Q: What is the target, and how does the starting design sit against it?

A: The target is an ArsR family transcriptional regulator from Nitratidesulfovibrio, possibly just one domain of it, and the binder is a 66-residue minibinder.

Target: METKHAVTLFEALSSGTRLELFRLLIRHAPEGLVAGDIARLLGISASNLSFHLKALVHAGLITVEKEGKFLRYRAEIPLMLDLIAYLTSECCSGNPEQCQNFRKASKVVPQVLPENA

Starting design: SSSSSGEMEALERAYPAVRAFLEELEEELRREGGSSSSEELRIMEEAASALLDIMEDILAVYRARS

This is the structural model for those sequences.
């Protein structure tokens, strides 16, 4: 995963509504939910939901499938796992400067965190 | 996929590390007293908190299906 892609994913999730929407779809994986059920469960209007769904689809965090007259949305859990792997790698093994900042802030015993040998 | 148990184990191993980072970020924010110089630190703490929540949700789904 490229750093620019990871930033795009975080920007897509930086809305409280979009974060809750994405987490809702995770909890309903793998089946996902149709738009009407999402709007009901989140307590938001269909037009407001449509705006947020488009942003998440554009980022690739959710997919949409047409089921007759309805649209079904699913969380892209593999992409989220890639983001998690990217962040844990960059924090501790991929970029020592960023891990160094966290270690300085913590003042915790550093031998429990792996150093790049 | 057929490797979902491996992904669950990887998430379970990563969770304490991410939680420890979140706790360190929260402590650093507390020491900063909420100063504006900590804006980047606050953004990182919010991102780490959201990441933890998402990891918990994914783990719960995988555990319910295994």
């Amino acid at each position: 995963m490229e750093t620019k892609h990871a930033v795009t994913l975080f920007e897509a999730l930086s809305s409280g509504t979009r974060l809750e929407l994405f987490r809702l779809l995770i909890r309903h994986a793998p089946e996902g939910l149709v738009a009407g059920d999402i709007a009901r469960l989140l307590g938001i209007s269909a037009s407001n939901l449509s705006f947020h769904l488009k942003a998440l689809v554009h980022a690739g965090l959710i997919t949409v499938e047409k089921e007759g007259k309805f649209l079904r949305y699913r969380a892209e859990i593999p992409l989220m796992l890639d983001l998690i792997a990217y962040l844990t790698s960059e924090c501790c093994s991929g970029n020592p400067e960023q891990c160094q900042n966290f270690r300085k802030a913590s003042k915790v015993v550093p031998q429990v965190l792996p150093e790049n040998a | 996929s057929s490797s979902s148990s491996g992904e669950m184990e990887a998430l379970e191993r990563a969770y304490p590390a991410v939680r420890a980072f979140l706790e360190e970020l929260e402590e650093e924010l507390r020491r900063e007293g909420g100063s504006s110089s900590s804006e980047e630190l606050r953004i990182m703490e919010e991102a780490a908190s959201a990441l933890l929540d998402i990891m918990e949700d994914i783990l719960a789904v995988y555990r319910a299906r295994s």

All structures and binding changes here are computational predictions, not measurements. The binder's second helix makes most of the contact, laying Leu51, Ile54, Met55 and Ile58 on a hydrophobic target surface that includes Leu19, Phe22, Ile26, Met80 and Ile84. Its Asp53 and Asp57 form salt bridges with the target's Arg23. From the first helix, Leu11 meets the target's Leu81 and Ile84, and Phe21 meets Cys91 and Phe102.

Q: In the binder's first helix, Ala14 only grazes the target's Thr88. What does A14W do?

A: The modelled interaction gets stronger, and this design becomes the reference. The binder shifts, and Trp14 lies against the target's Ile84, Ala85 and Thr88. The broad indole ring probably covers surface that a methyl group cannot reach.

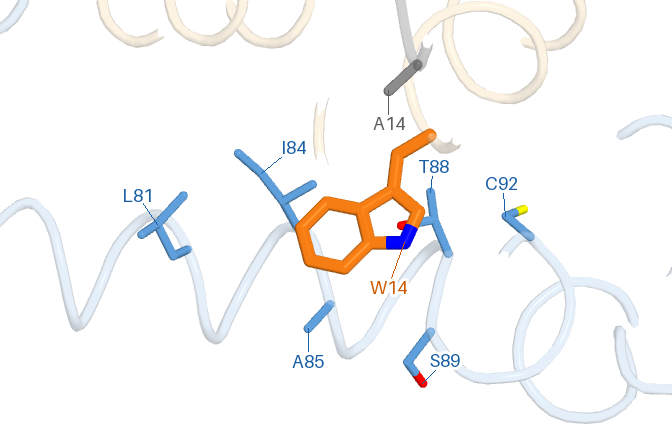
A14W near the target's Ile84, Ala85 and Thr88, with the old side chain gray, the new one orange and target residues blue. Throughout, dashed lines are the polar contacts of just the one model drawn; the discussion ignores those that don't recur across predictions.

Q: What about A47N with I58L, in the second helix? In the reference, Ala47 has no lasting contact, and Ile58 touches the target's Ile26 and Ile77.

A: Together they make the modelled interaction much stronger, and both carry forward. Asn47 meets the target's Phe10 and hydrogen-bonds to Ser106, while Leu58 keeps the same partners. The binder's Phe21, Met44 and Leu51 gain contacts, though Ile54 and Val61 lose some. The hydrogen bond is a plausible contributor, but neither substitution can be credited separately.

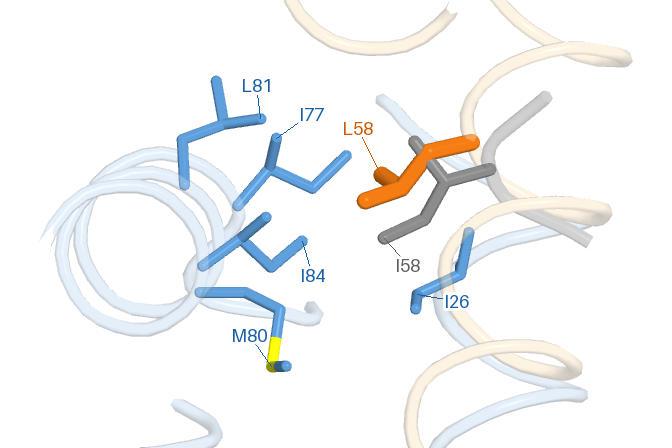
I58L among the target's Ile26, Ile77, Met80, Leu81 and Ile84.

Q: The binder's Glu40, in the second helix, rests against the target's Lys107. How does E40Y fare?

A: The modelled interaction becomes far weaker, and no reliable binding arrangement emerges. Replacing an acid with a bulky neutral ring may give up a useful attraction to the lysine.

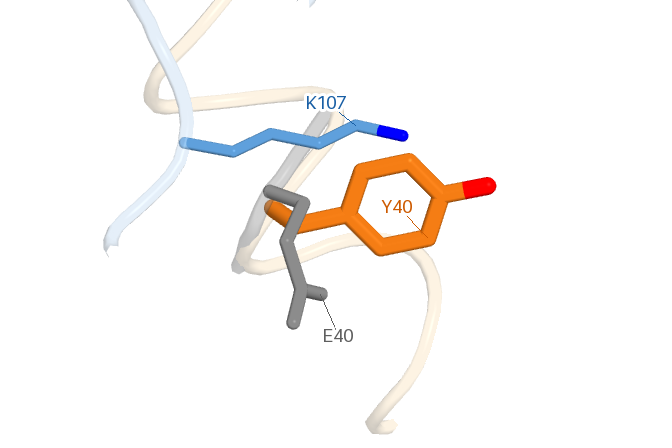
E40Y laid onto the reference pose, beside the target's Lys107.

Q: The binder's Phe21 now nestles against the target's Cys99, Phe102 and Arg103. What happens with F21R?

A: This gives a much weaker modelled interaction. Arg21 contacts the target's Leu113 and Pro114 instead, and the binder's Met44 and Leu51 lose Ser106 and Phe102, respectively. A flexible, charged side chain seems a poor stand-in for an aromatic ring on this largely nonpolar patch.

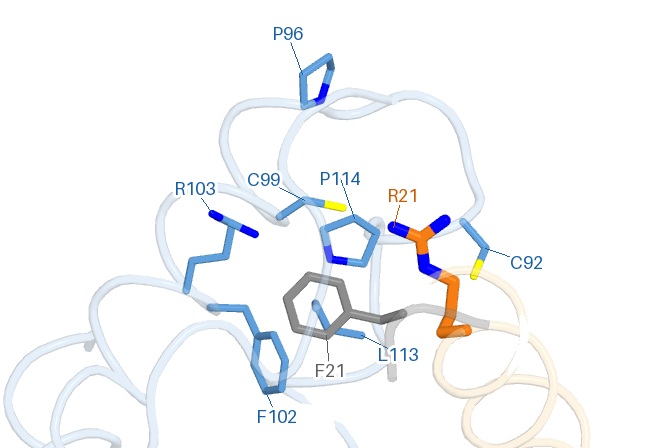
F21R with the target's Cys99, Phe102, Arg103, Leu113 and Pro114.

Q: Glu24, in the first helix, lies near the like charge of the target's Glu97, and Leu58 touches the target's Ile26 and Ile77. What comes of E24K with L58I?

A: The modelled interaction weakens sharply, and the binder's placement becomes uncertain. Reversing the charge looks helpful on paper, but it comes with a return to isoleucine, whose branch near the backbone may fit less well. Ile58 is compatible with the starting pose, however, so the cause is unresolved.

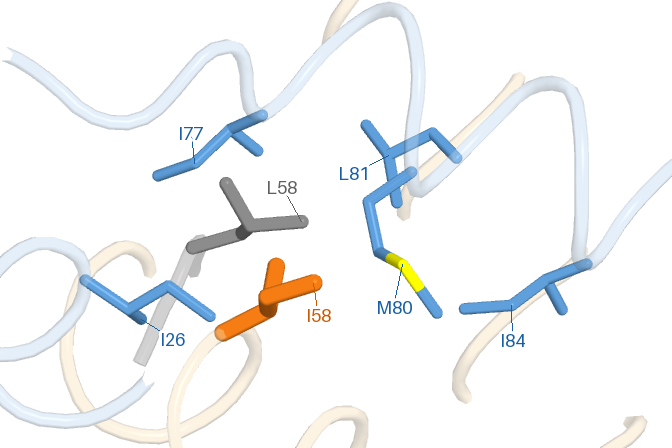
L58I beside the target's Ile26, Ile77 and Met80.

Q: Take M44D with R65Y. The binder's Met44 lies along the target's Arg103, Ser106 and Lys107, and Arg65, near the binder's end, hydrogen-bonds to the backbone of the target's Ala29.

A: The result is a far weaker modelled interaction, without a dependable pose. Aspartate might seem suited to those basic neighbours, but it lacks methionine's long nonpolar reach, and tyrosine may not reproduce arginine's hydrogen bond. Either could be responsible.

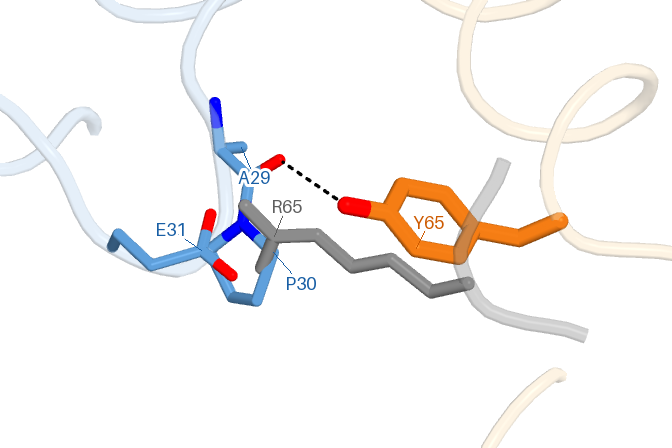
R65Y by the target's Ala29, Pro30 and Glu31.

Q: Midway along the second helix, Met55 touches the target's Ile84. What is the effect of M55Y?

A: The modelled interaction gets much weaker, and the complex cannot be predicted with confidence. Methionine can bend to fit a tight space, so a rigid ring with a polar tip may be hard to accommodate here.

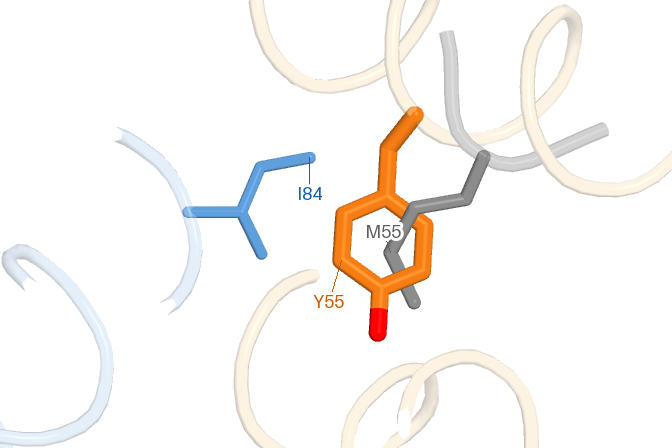
M55Y next to the target's Ile84.

Q: And E7R with N47A? Glu7, early in the first helix, touches the target's Leu81, while Asn47 meets the target's Phe10 and hydrogen-bonds to Ser106.

A: A large weakening of the modelled interaction follows, with no trustworthy placement. Alanine cannot make the side-chain hydrogen bond, which may matter. But earlier designs dock with Ala47, so the charge reversal at position 7 could also contribute.

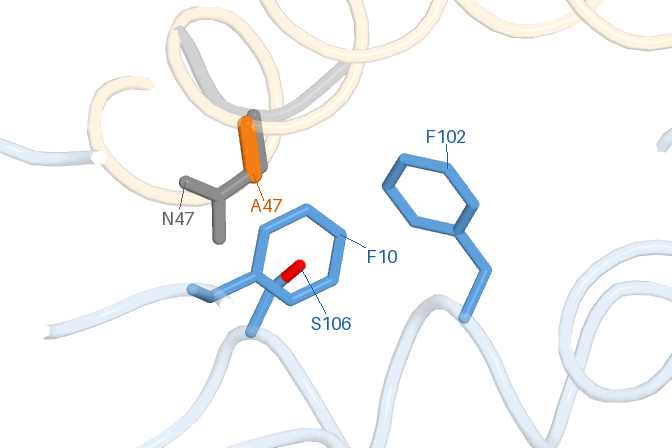
N47A laid onto the reference pose, with the target's Phe10, Phe102 and Ser106.

Q: The binder's Asp53 forms a salt bridge with the target's Arg23, and Leu58 sits against the target's Ile26 and Ile77. How do D53Q and L58F turn out together?

A: They leave the modelled interaction far weaker and the pose in doubt. Neutral glutamine cannot form a salt bridge, and phenylalanine may crowd a site that accepts leucine. The two effects cannot be separated.

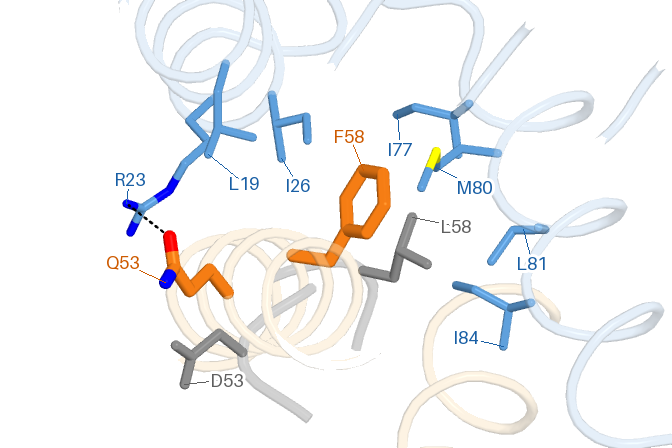
D53Q and L58F with the target's Arg23, Ile26 and Ile77.

Q: Arg13, in the first helix, has no persistent contact with the target. What does R13W bring?

A: The modelled interaction is much weaker, and no convincing complex forms. The contacts do not explain why, although this shows that a residue without a target partner is not necessarily free to change.

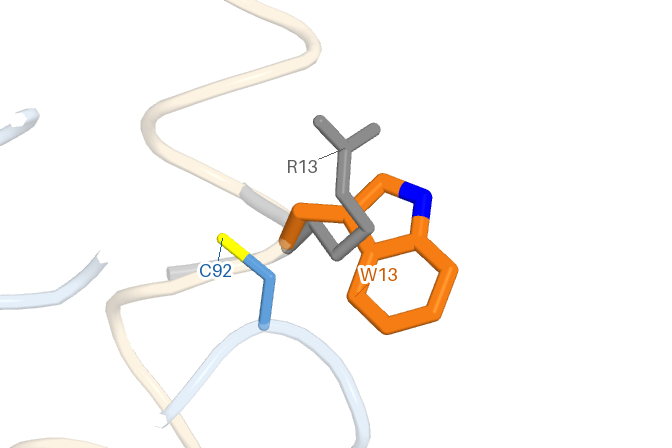
R13W laid onto the reference pose, near the target's Cys92.

Q: Consider M44L with D57E. The binder's Met44 touches the target's Arg103, Ser106 and Lys107, and Asp57 forms salt bridges with the target's Arg23 and Arg27.

A: Conservative as both are, the modelled interaction gets far weaker. Leu44 makes no stable contact. Glu57 keeps the salt bridges and reaches the target's Ile26, but the binder's Asp53 loses its bridge to Arg23. Leucine may lack the reach, or the longer acid may disturb its neighbour's pairing.

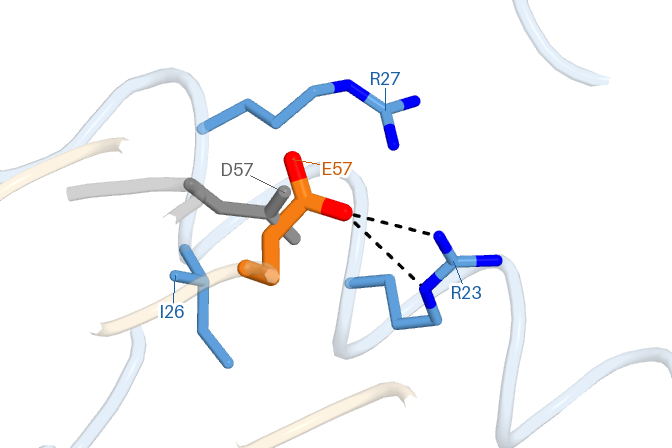
D57E facing the target's Arg23, Ile26 and Arg27.

Q: In the first helix, Ala10 has no regular target partner, and Ala17 touches the target's Cys91. What do A10Q and A17I do?

A: They strengthen the modelled interaction, and the design with both becomes the reference. Ile17 keeps the target's Cys91 and adds Thr88, while Gln10 stays out of steady contact. Extra nonpolar coverage by isoleucine is the likelier explanation, although an indirect effect of glutamine is possible.

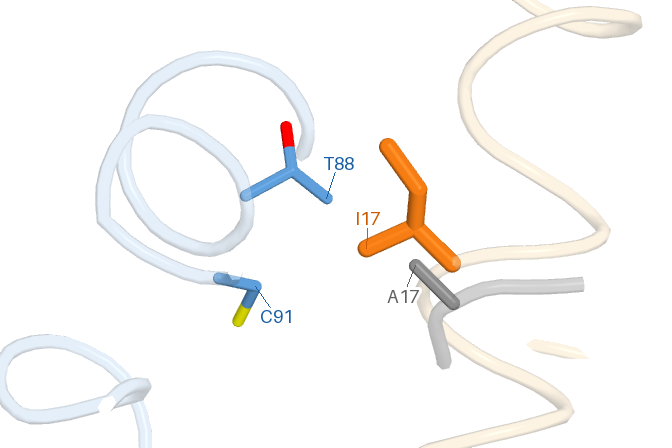
A17I beside the target's Thr88 and Cys91.

Q: In this reference, the binder's Glu24 rests on the target's Pro96, and Glu40 just brushes the target's Lys107. What follows from E24A with E40R?

A: The modelled interaction weakens greatly. Neither new residue holds a contact, the pose moves, and the binder's Ile17, Phe21 and Ile43 lose the target's Cys91, Cys99 and Ser106, respectively. Alanine may be too short to reach the proline, and arginine may be repelled by the lysine.

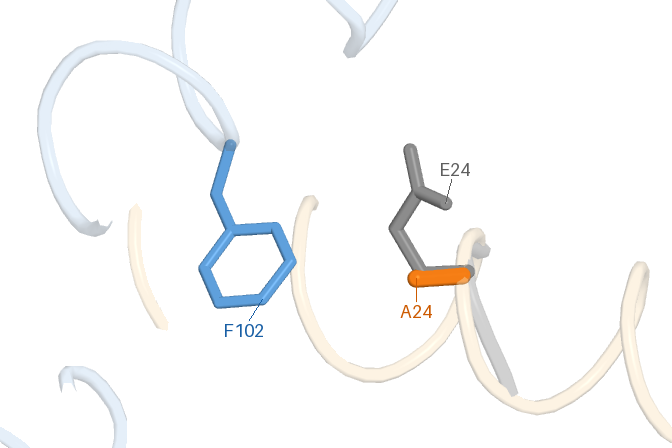
E24A near the target's Phe102, with the old binder laid onto the new pose.

Q: How about M8A with M44N? Met8, in the first helix, has no consistent contact, and Met44 lies against the target's Arg103 and Ser106.

A: Here the modelled interaction gets weaker. Ala8 makes no steady contact either, and Asn44 hydrogen-bonds to Ser106. The binder's Glu28 and Glu40 gain salt bridges to the target's Arg103 and Lys107, while Ile43 moves from Ser106 to Lys107. However, the binder's Leu51 loses Ile84 and Leu87, so the polar gains may not repay the lost hydrophobic packing.

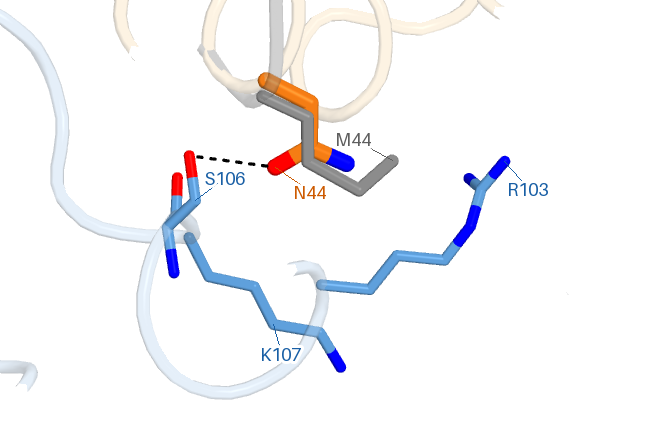
M44N with the target's Arg103, Ser106 and Lys107.

Q: What if E40R accompanies M44N, replacing the glutamate that skims the target's Lys107 and the methionine on its Arg103 and Ser106?

A: Again the modelled interaction is weaker than the reference's. Neither new side chain keeps a contact, and the binder's Ile43 loses Ser106, though Ile17 gains the target's Cys92. Every replacement of Met44 so far accompanies a decline, which suggests its length and nonpolar character matter, but none is made alone.

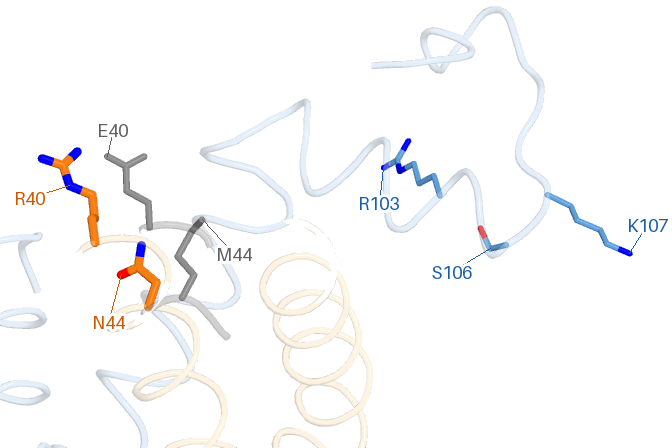
E40R and M44N by the target's Arg103, Ser106 and Lys107.

Q: The binder's Phe21 touches the target's Pro96, Cys99 and Phe102, while Asn47 touches Phe10 and Phe102 and hydrogen-bonds to Ser106. What is predicted for F21K with N47L?

A: A much weaker modelled interaction, with a shifted pose. Lys21 only glances off the target's Cys91, Leu47 has no firm partner, and the binder's Ile17, Ile43 and Met44 all lose contacts. As with F21R, a charge replaces the ring, and leucine cannot supply asparagine's hydrogen bond. Both probably cost something.

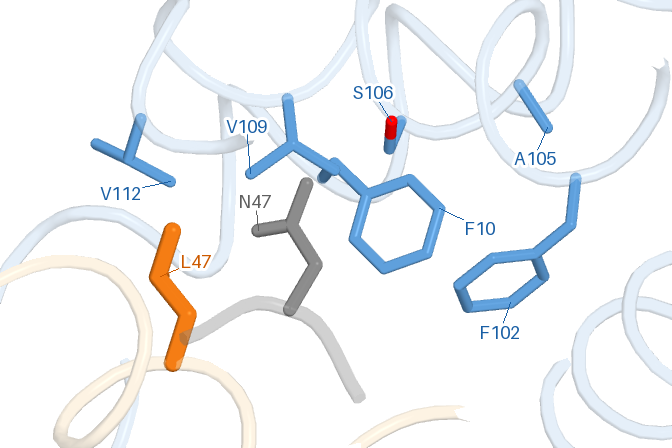
N47L near the target's Phe10, Phe102 and Ser106.

Q: The binder's Glu7 lies against the target's Leu81. What does E7M change?

A: The modelled interaction weakens. Met7 still touches Leu81, while the binder's Leu51 loses the target's Leu87. A more hydrophobic side chain gains no new partner here, and the local contacts do not explain the decline.

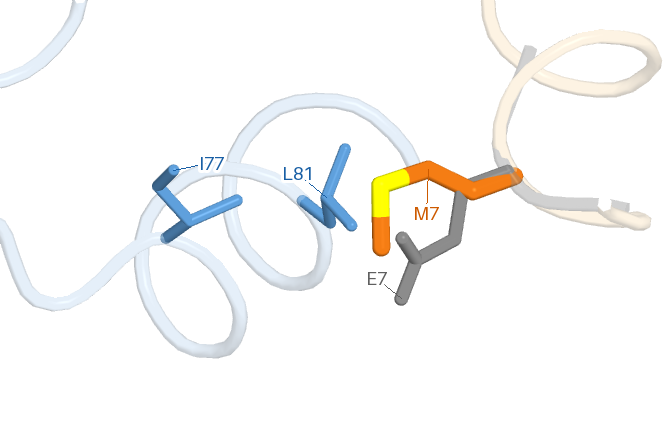
E7M beside the target's Ile77 and Leu81.

Q: Which design comes out best overall?

A: The one carrying A10Q, A14W, A17I, A47N and I58L. Its predicted interface is confident, its modelled interaction is far stronger than the starting design's, and its Trp14 also hydrogen-bonds to the target's Thr88.

Final design: SSSSSGEMEQLERWYPIVRAFLEELEEELRREGGSSSSEELRIMEENASALLDIMEDLLAVYRARS

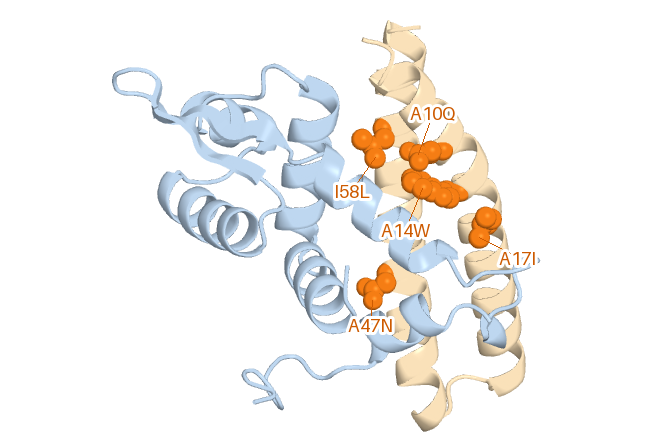
The final complex, with the target pale blue, the binder pale orange and side chains that differ from the start as orange spheres.

Q: What does this target want from a binder?

A: The predictions favor a hydrophobic second-helix face, with Leu51, Ile54, Met55, Leu58 and Val61 covering the target's surface around Leu19, Ile26, Ile77 and Ile84. In the first helix, they favor substantial nonpolar side chains: Trp14 and Ile17 around the target's Thr88, and aromatic Phe21 against Pro96, Cys99 and Phe102.

Around this core, the favored binder offers the short acids Asp53 and Asp57 to the target's Arg23 and Arg27, Asn47 as a hydrogen-bond partner for Ser106, the long Met44 to Arg103 and Ser106, and Arg65 to the backbone of Ala29. Much of that evidence comes from paired substitutions, so individual roles are less certain.

The predictions argue against a positive charge at binder position 21, tyrosine at 40 or 55, tryptophan at 13 and methionine at 7. More tentatively, they discourage shortening Met44 or replacing Glu24. Added bulk is favored where it reaches uncovered target surface while leaving the existing packing largely intact.